# Designing a minibinder for a Pseudonocardia WXG100 protein

The target was a WXG100 family type VII secretion target from Pseudonocardia, possibly a single domain of it.

Target sequence: MQPTVQLDPDRLRAHATRAAELAEVLRPQSTPHREAVLACRRSAGGEAVLAELDRLTTTVRRAAEELADLARALRSAAIEFETVDRDLGRDISLTERGLS

Starting binder sequence: DKKIKKYIITIKKNDVEITITIVVDDDGKLISVSISIKTNPDDDEEESMPSIFSVITIGMKVLEYLARAIEKGKLTEEDVQELYEIGEAA

The predicted pose of the binder on its target:
């Protein structure tokens, strides 16, 4: 049969969807729970705990942003592959139009 | 009496490890907390991403529990046991 296509738009979209879903799961965790923040503010030494919570939530926020960027890149690649498919369809259409 | 107690909570999954070091005085009041995150540089990036998120989520749960414990006024030995159990959930 014809040579195997290494990537196709549907697989790229599936990966993009998975990356976007993970980004959405992570995004609420990019902010510490309000009760934990209040507990830290009411406590001697709580500022140190809040600083470490902020470090972790910042890490989650960056990861969510990177996954969202990945999802966008994968969707753009899928569009590029569809453009190749459309060019093949355009070639077929040009053959039909050439008769008209 | 100026003794300190140091507790180390290790959260590990695959090639990702968070170490949370908690230092308290002999009254159980928090002196310091710090987080160290280590990843194995030769692992597959795609395979490491879910592990990183799992470990960080558990680390946040440890810190959130710690916040509630110190709000009570001190970190008890029962609290430390719970922190260890949270860290082992990975």
């Amino acid at each position: 049969m014809q040579p195997t296509v290494q990537l196709d738009p549907d697989r790229l979209r599936a990966h993009a969807t998975r990356a976007a879903e993970l980004a959405e799961v992570l995004r609420p965790q990019s902010t510490p729970h309000r009760e934990a923040v209040l507990a830290c503010r009411r406590s001697a030494g709580g500022e140190a705990v809040l600083a470490e919570l902020d470090r972790l939530t910042t890490t989650v926020r960056r990861a969510a942003e990177e996954l969202a960027d990945l999802a966008r890149a994968l969707r753009s690649a899928a569009i590029e592959f569809e453009t190749v498919d459309r060019d093949l369809g355009r070639d077929i259409s040009l053959t039909e139009r050439g008769l008209s | 009496d100026k003794k300190i107690k140091k507790y180390i909570i290790t959260i590990k999954k695959n090639d990702v490890e968070i170490t949370i070091t908690i230092v308290v005085d002999d009254d159980g009041k928090l002196i310091s907390v710090s987080i160290s995150i280590k990843t194995n540089p030769d692992d597959d990036e795609e395979e490491s991403m879910p592990s990183i998120f799992s470990v960080i989520t558990i680390g946040m749960k440890v810190l959130e529990y710690l916040a509630r414990a110190i709000e009570k006024g001190k970190l008890t030995e029962e609290d430390v046991q719970e922190l260890y159990e949270i860290g082992e959930a990975a």

All structures and binding effects described here were predicted by computation, and none was measured in a laboratory.

## 1. I35F

The I35F candidate was a poorer predicted binder than the starting design. Binder I35, on the third strand, had packed against target E52 and L56 and made backbone hydrogen bonds with E52 and R55. With phenylalanine there, no reliable complex was modelled. The ring may have been too bulky for a strand lying so close to the target helix.

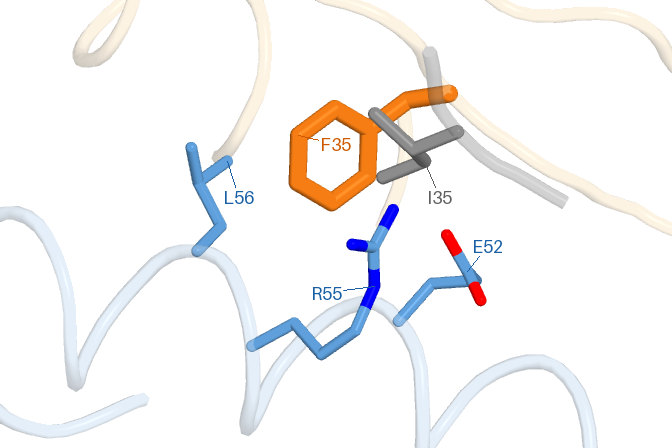
I35F beside target E52, R55 and L56, with the old side chain in gray, the new one in orange and target residues in blue. These views use one predicted model apiece and draw its polar contacts as dashes; only those that persist from model to model count as bonds in the text.

## 2. S34M+R68D

S34M+R68D was predicted to impair binding. On the binder's third strand, S34 had only grazed target E52, while R68 on the first helix had brushed target A39. The candidate could not be placed with confidence. Such marginal contacts did not explain the loss, and neither swap could be singled out.

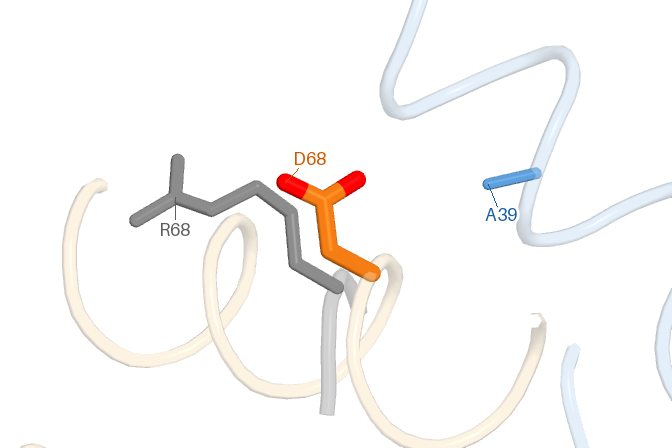
R68D near target A39.

## 3. I18V+L63I

Predicted binding was much weaker with I18V+L63I. Binder I18, on the second strand, had no lasting contact with the target, whereas L63 on the helix had rested against target E52 and L53. No dependable binding arrangement emerged. Isoleucine branches closer to the backbone than leucine and might have fitted poorly, but I18V could also have disturbed the binder's fold.

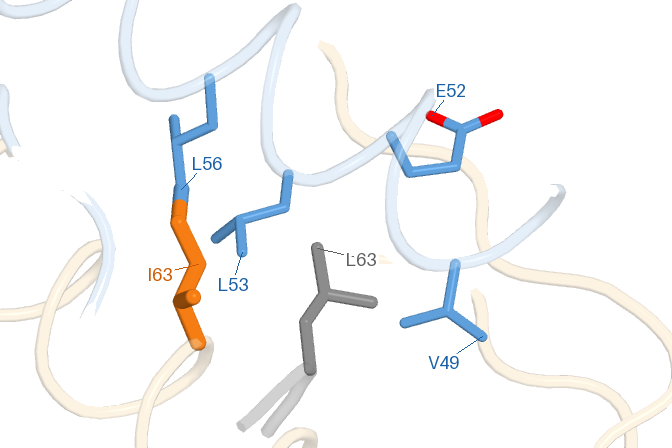
L63I among target V49, E52, L53 and L56.

## 4. G59S+M60A

G59S+M60A gave a poorer predicted binder. Both positions lay on the binder's helix, where G59 had just reached target L56 and M60 had packed against target Q29, L56 and T57. The candidate's placement was uncertain. Alanine may have left a cavity, or serine may have crowded a close approach, and the paired swaps could not separate these possibilities.

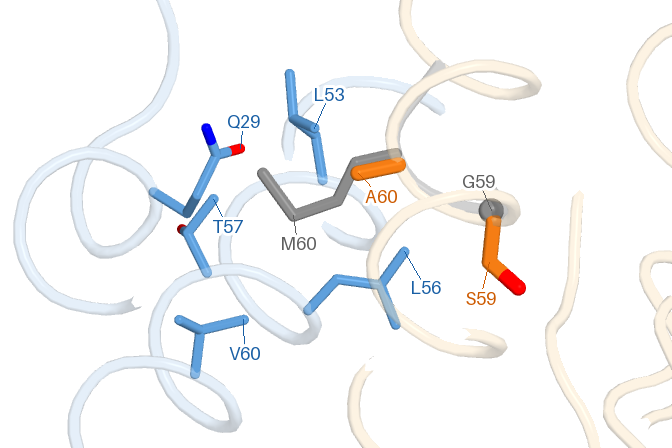
M60A and G59S with target Q29, L53, L56, T57 and V60.

## 5. L63Q

L63Q was predicted to impair binding severely. Binder L63 had packed against target E52 and L53, and the glutamine version yielded no trustworthy complex. Glutamine is similar in size, but its amide needs hydrogen-bond partners. The result suggested that this position depended on a nonpolar side chain.

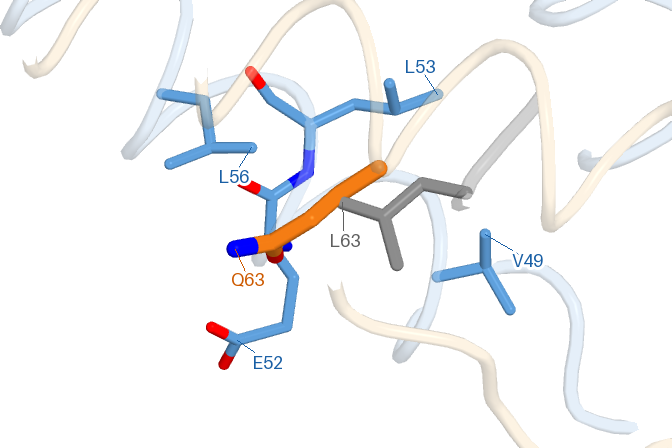
L63Q laid onto the earlier design's pose, with target V49, E52, L53 and L56.

## 6. L63R

The L63R candidate was a far poorer predicted binder. Leucine's packing against target E52 and L53 again gave way to an unresolved placement. Although arginine could in principle pair with E52, a long, charged side chain probably suited this hydrophobic contact badly. The parent sequence was still the starting design.

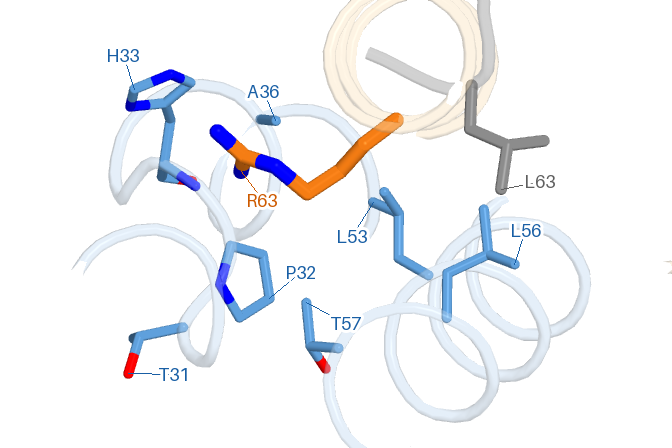
L63R laid onto the earlier design's pose, with target T31, P32, H33, A36, L53, L56 and T57.

## 7. S34Q

S34Q left predicted binding about the same. Glutamine on the binder's third strand only skimmed target E52, as serine had. The longer polar side chain found no new partner, consistent with a peripheral position, and the swap was not kept.

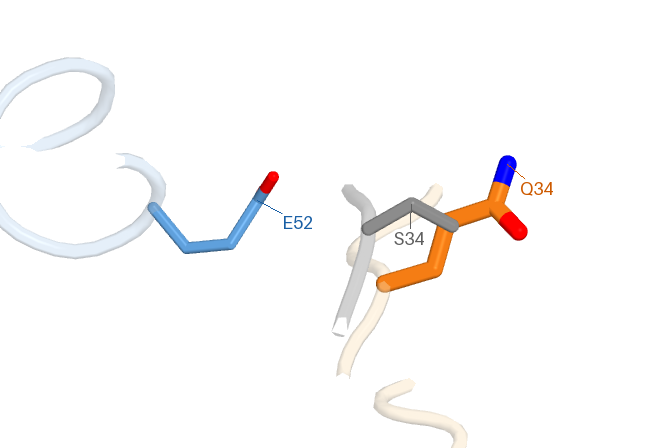
S34Q near target E52.

## 8. I35T

Predicted binding was stronger with I35T. Binder T35 retained the backbone hydrogen bonds with target E52 and R55 and the packing on E52. It gave up packing on L56 but added a side-chain hydrogen bond to E52. Elsewhere, binder I56 reached target V60 and binder E64 bonded to the backbone of target H33, while binder E71 lost its backbone hydrogen bond with target S43.

Threonine keeps the branched shape that suits a strand and offers a hydroxyl to the glutamate. Together with I35F, this suggested a preference for a compact side chain. The candidate became the parent sequence.

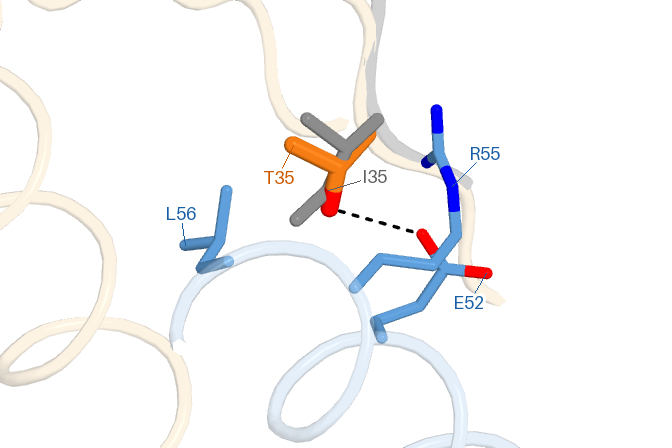
I35T beside target E52, R55 and L56.

## 9. I37L

I37L made no appreciable difference to predicted binding. Binder I37, further along the third strand, had packed against target L56, but leucine held no consistent contact. Binder V33 also lost its packing on target E52. These contacts were apparently dispensable here, and the parent sequence kept I37.

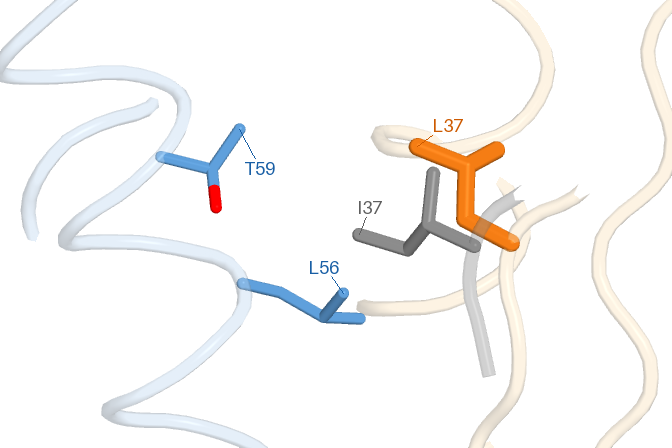
I37L near target L56 and T59.

## 10. F53M

The F53M candidate was about as good a predicted binder as the parent sequence. On the binder's helix, F53 had lain against target L26 and A63, whereas methionine lay against V25 and L26. A flexible hydrophobic chain thus seemed able to stand in for the aromatic ring. With no gain, F53 stayed.

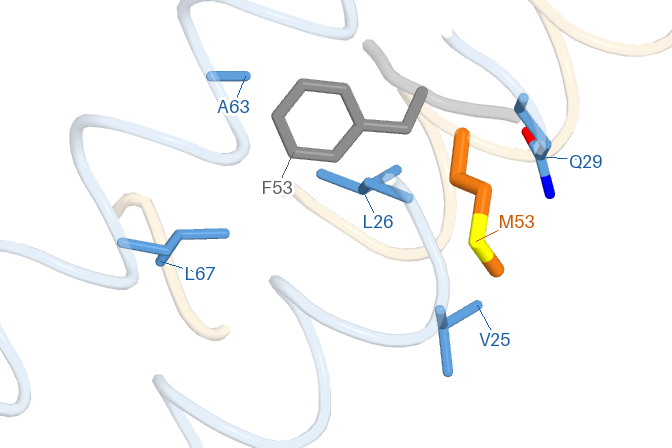
F53M with target V25, L26, Q29, A63 and L67.

## 11. M60I+A67G

M60I+A67G was predicted to improve binding. In the parent sequence, M60 had packed against target L53, L56 and T57, and I60 retained L56 and T57. Further along the binder's helix, A67 had lightly touched target A36, A39, C40 and V49; G67 was similarly light on A39, C40, S43 and V49. Binder R68 gained packing on target A36, while binder I56 lost it on target T59.

A less flexible side chain at 60 and less bulk at 67 might have let the helix seat better, though neither swap was tested alone. Both entered the parent sequence.

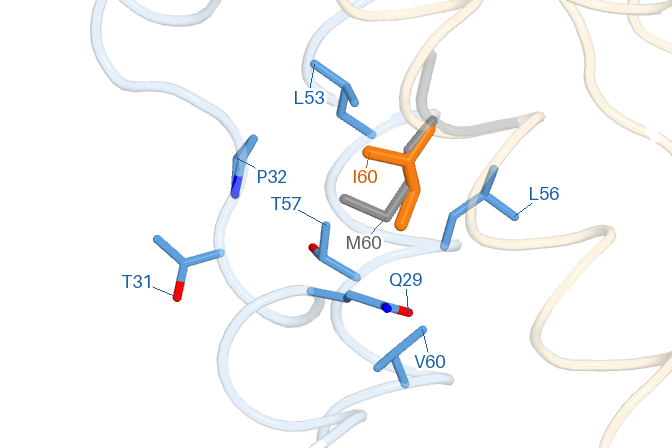
M60I with target Q29, T31, P32, L53, L56, T57 and V60.

## 12. R68L

Predicted binding was essentially unchanged by R68L. Leucine on the binder's helix kept arginine's packing on target A36 and extended it to E35, while binder T57 lost its hydrogen bond to target Q29. The positive charge at 68 therefore appeared unnecessary, but the swap offered no advantage and was dropped.

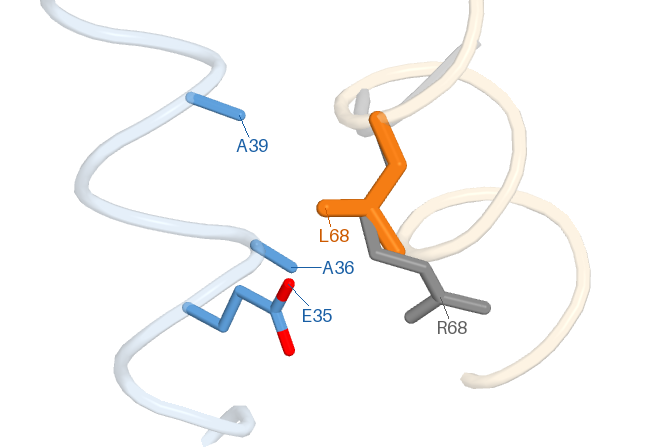
R68L near target E35, A36 and A39.

## 13. L66F+G67K

L66F+G67K produced a much poorer predicted binder. Binder L66 had packed against target V49, and neighboring G67 had lightly touched A39, C40, S43 and V49. No convincing complex was modelled. Both swaps added bulk to the helix, and lysine also brought charge toward a largely nonpolar patch. Either could have prevented close packing.

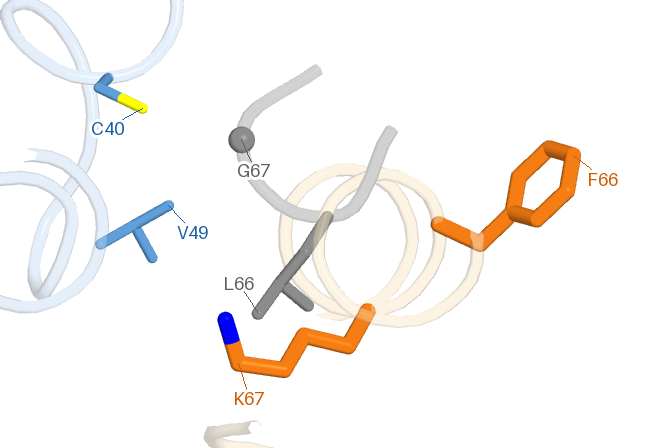
G67K and L66F laid onto the earlier design's pose, with target C40 and V49.

## 14. S34A+G67I

Predicted binding was weaker with S34A+G67I. Binder A34 grazed target E52 just as serine had, while I67 turned glycine's light contacts into packing against target A39, C40 and V49. However, binder E64 lost its hydrogen bond to the backbone of target H33 and its packing on A36 and L53. Isoleucine may have propped the helix away from the target, gaining local contact at E64's expense, although a contribution from S34A could not be excluded.

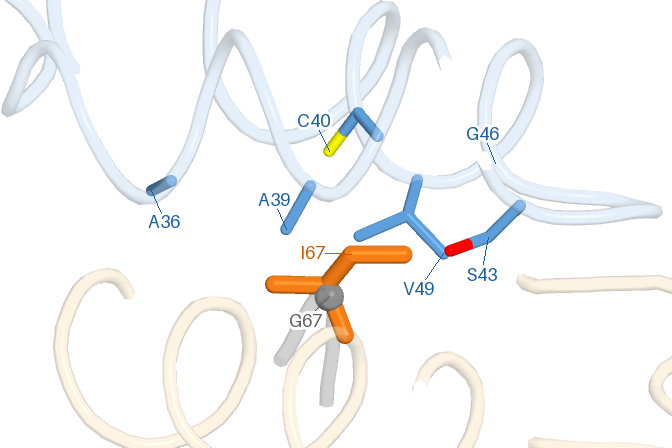
G67I among target A36, A39, C40, S43, G46 and V49.

## 15. T57I

The T57I candidate was a better predicted binder. On the binder's helix, T57 had both packed against and hydrogen-bonded to target Q29; isoleucine kept only the packing. In the loop before the helix, binder M49 gained contact with target V25 and binder P50 with target L22. Extra nonpolar surface and a better-seated loop may have outweighed the lost bond. T57I was carried into the parent sequence.

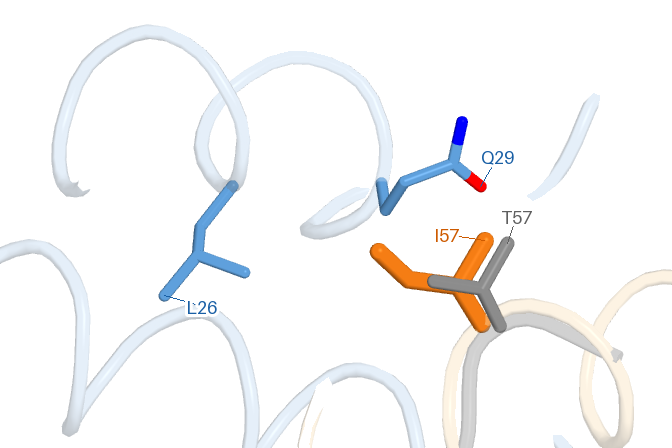
T57I beside target L26 and Q29.

## 16. I60L

I60L was predicted to impair binding. Leucine on the binder's helix packed against target L56 and T57, as isoleucine had. The losses lay elsewhere, with binder M49, P50 and R68 no longer packing on target V25, L22 and A36, respectively. The different branching may have shifted the helix enough to loosen contacts at both ends. I60 was retained.

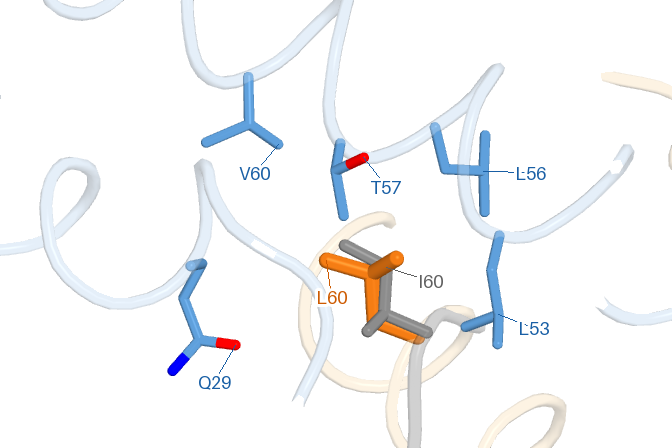
I60L with target Q29, L53, L56, T57 and V60.

## The final design and what the target favored

The best design was candidate 15, carrying I35T+T57I+M60I+A67G. It was a far better predicted binder than the starting design, and its interface was modelled with confidence.

Final binder sequence: DKKIKKYIITIKKNDVEITITIVVDDDGKLISVSTSIKTNPDDDEEESMPSIFSVIIIGIKVLEYLGRAIEKGKLTEEDVQELYEIGEAA

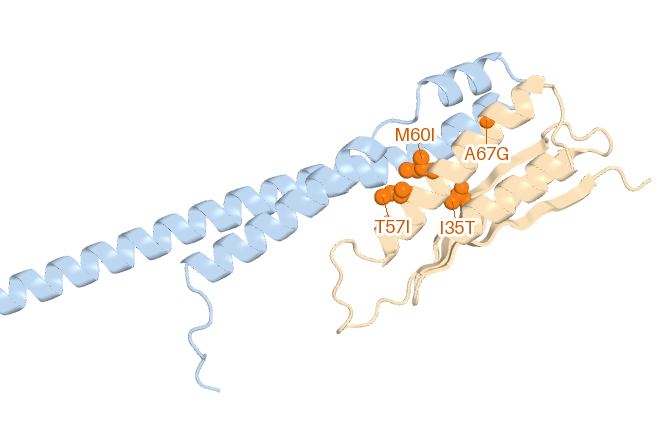
The final complex, with the target in pale blue, the binder in pale orange and side chains that differ from the start as orange spheres.

The predictions favored a largely hydrophobic binder helix laid against the target's helices. Binder L63, packed against target E52, L53 and L56, appeared especially sensitive: every candidate that replaced it was a far poorer predicted binder. Isoleucine was preferred over leucine at binder position 60, against target L56 and T57, and over threonine at 57, against Q29. Binder position 53, by target L26, accepted phenylalanine or methionine. Binder M49 and P50 extended the interface toward target L22 and V25, while L66 and I70 met target V49 and S43.

On the third strand, the predictions favored a compact hydrogen-bonding threonine at binder position 35, facing target E52, with V33 covering target A48 and V49. Other polar contacts came from binder E64, bonded to the backbone of target H33, and binder E71, in a salt bridge with target R42, though neither position was varied. Binder positions 34, 37 and 68 each tolerated a single swap without benefit.

The predictions argued against polar or charged side chains at binder position 63 and an aromatic ring at 35. They also pointed to keeping 67 very small, although that evidence came only from paired swaps.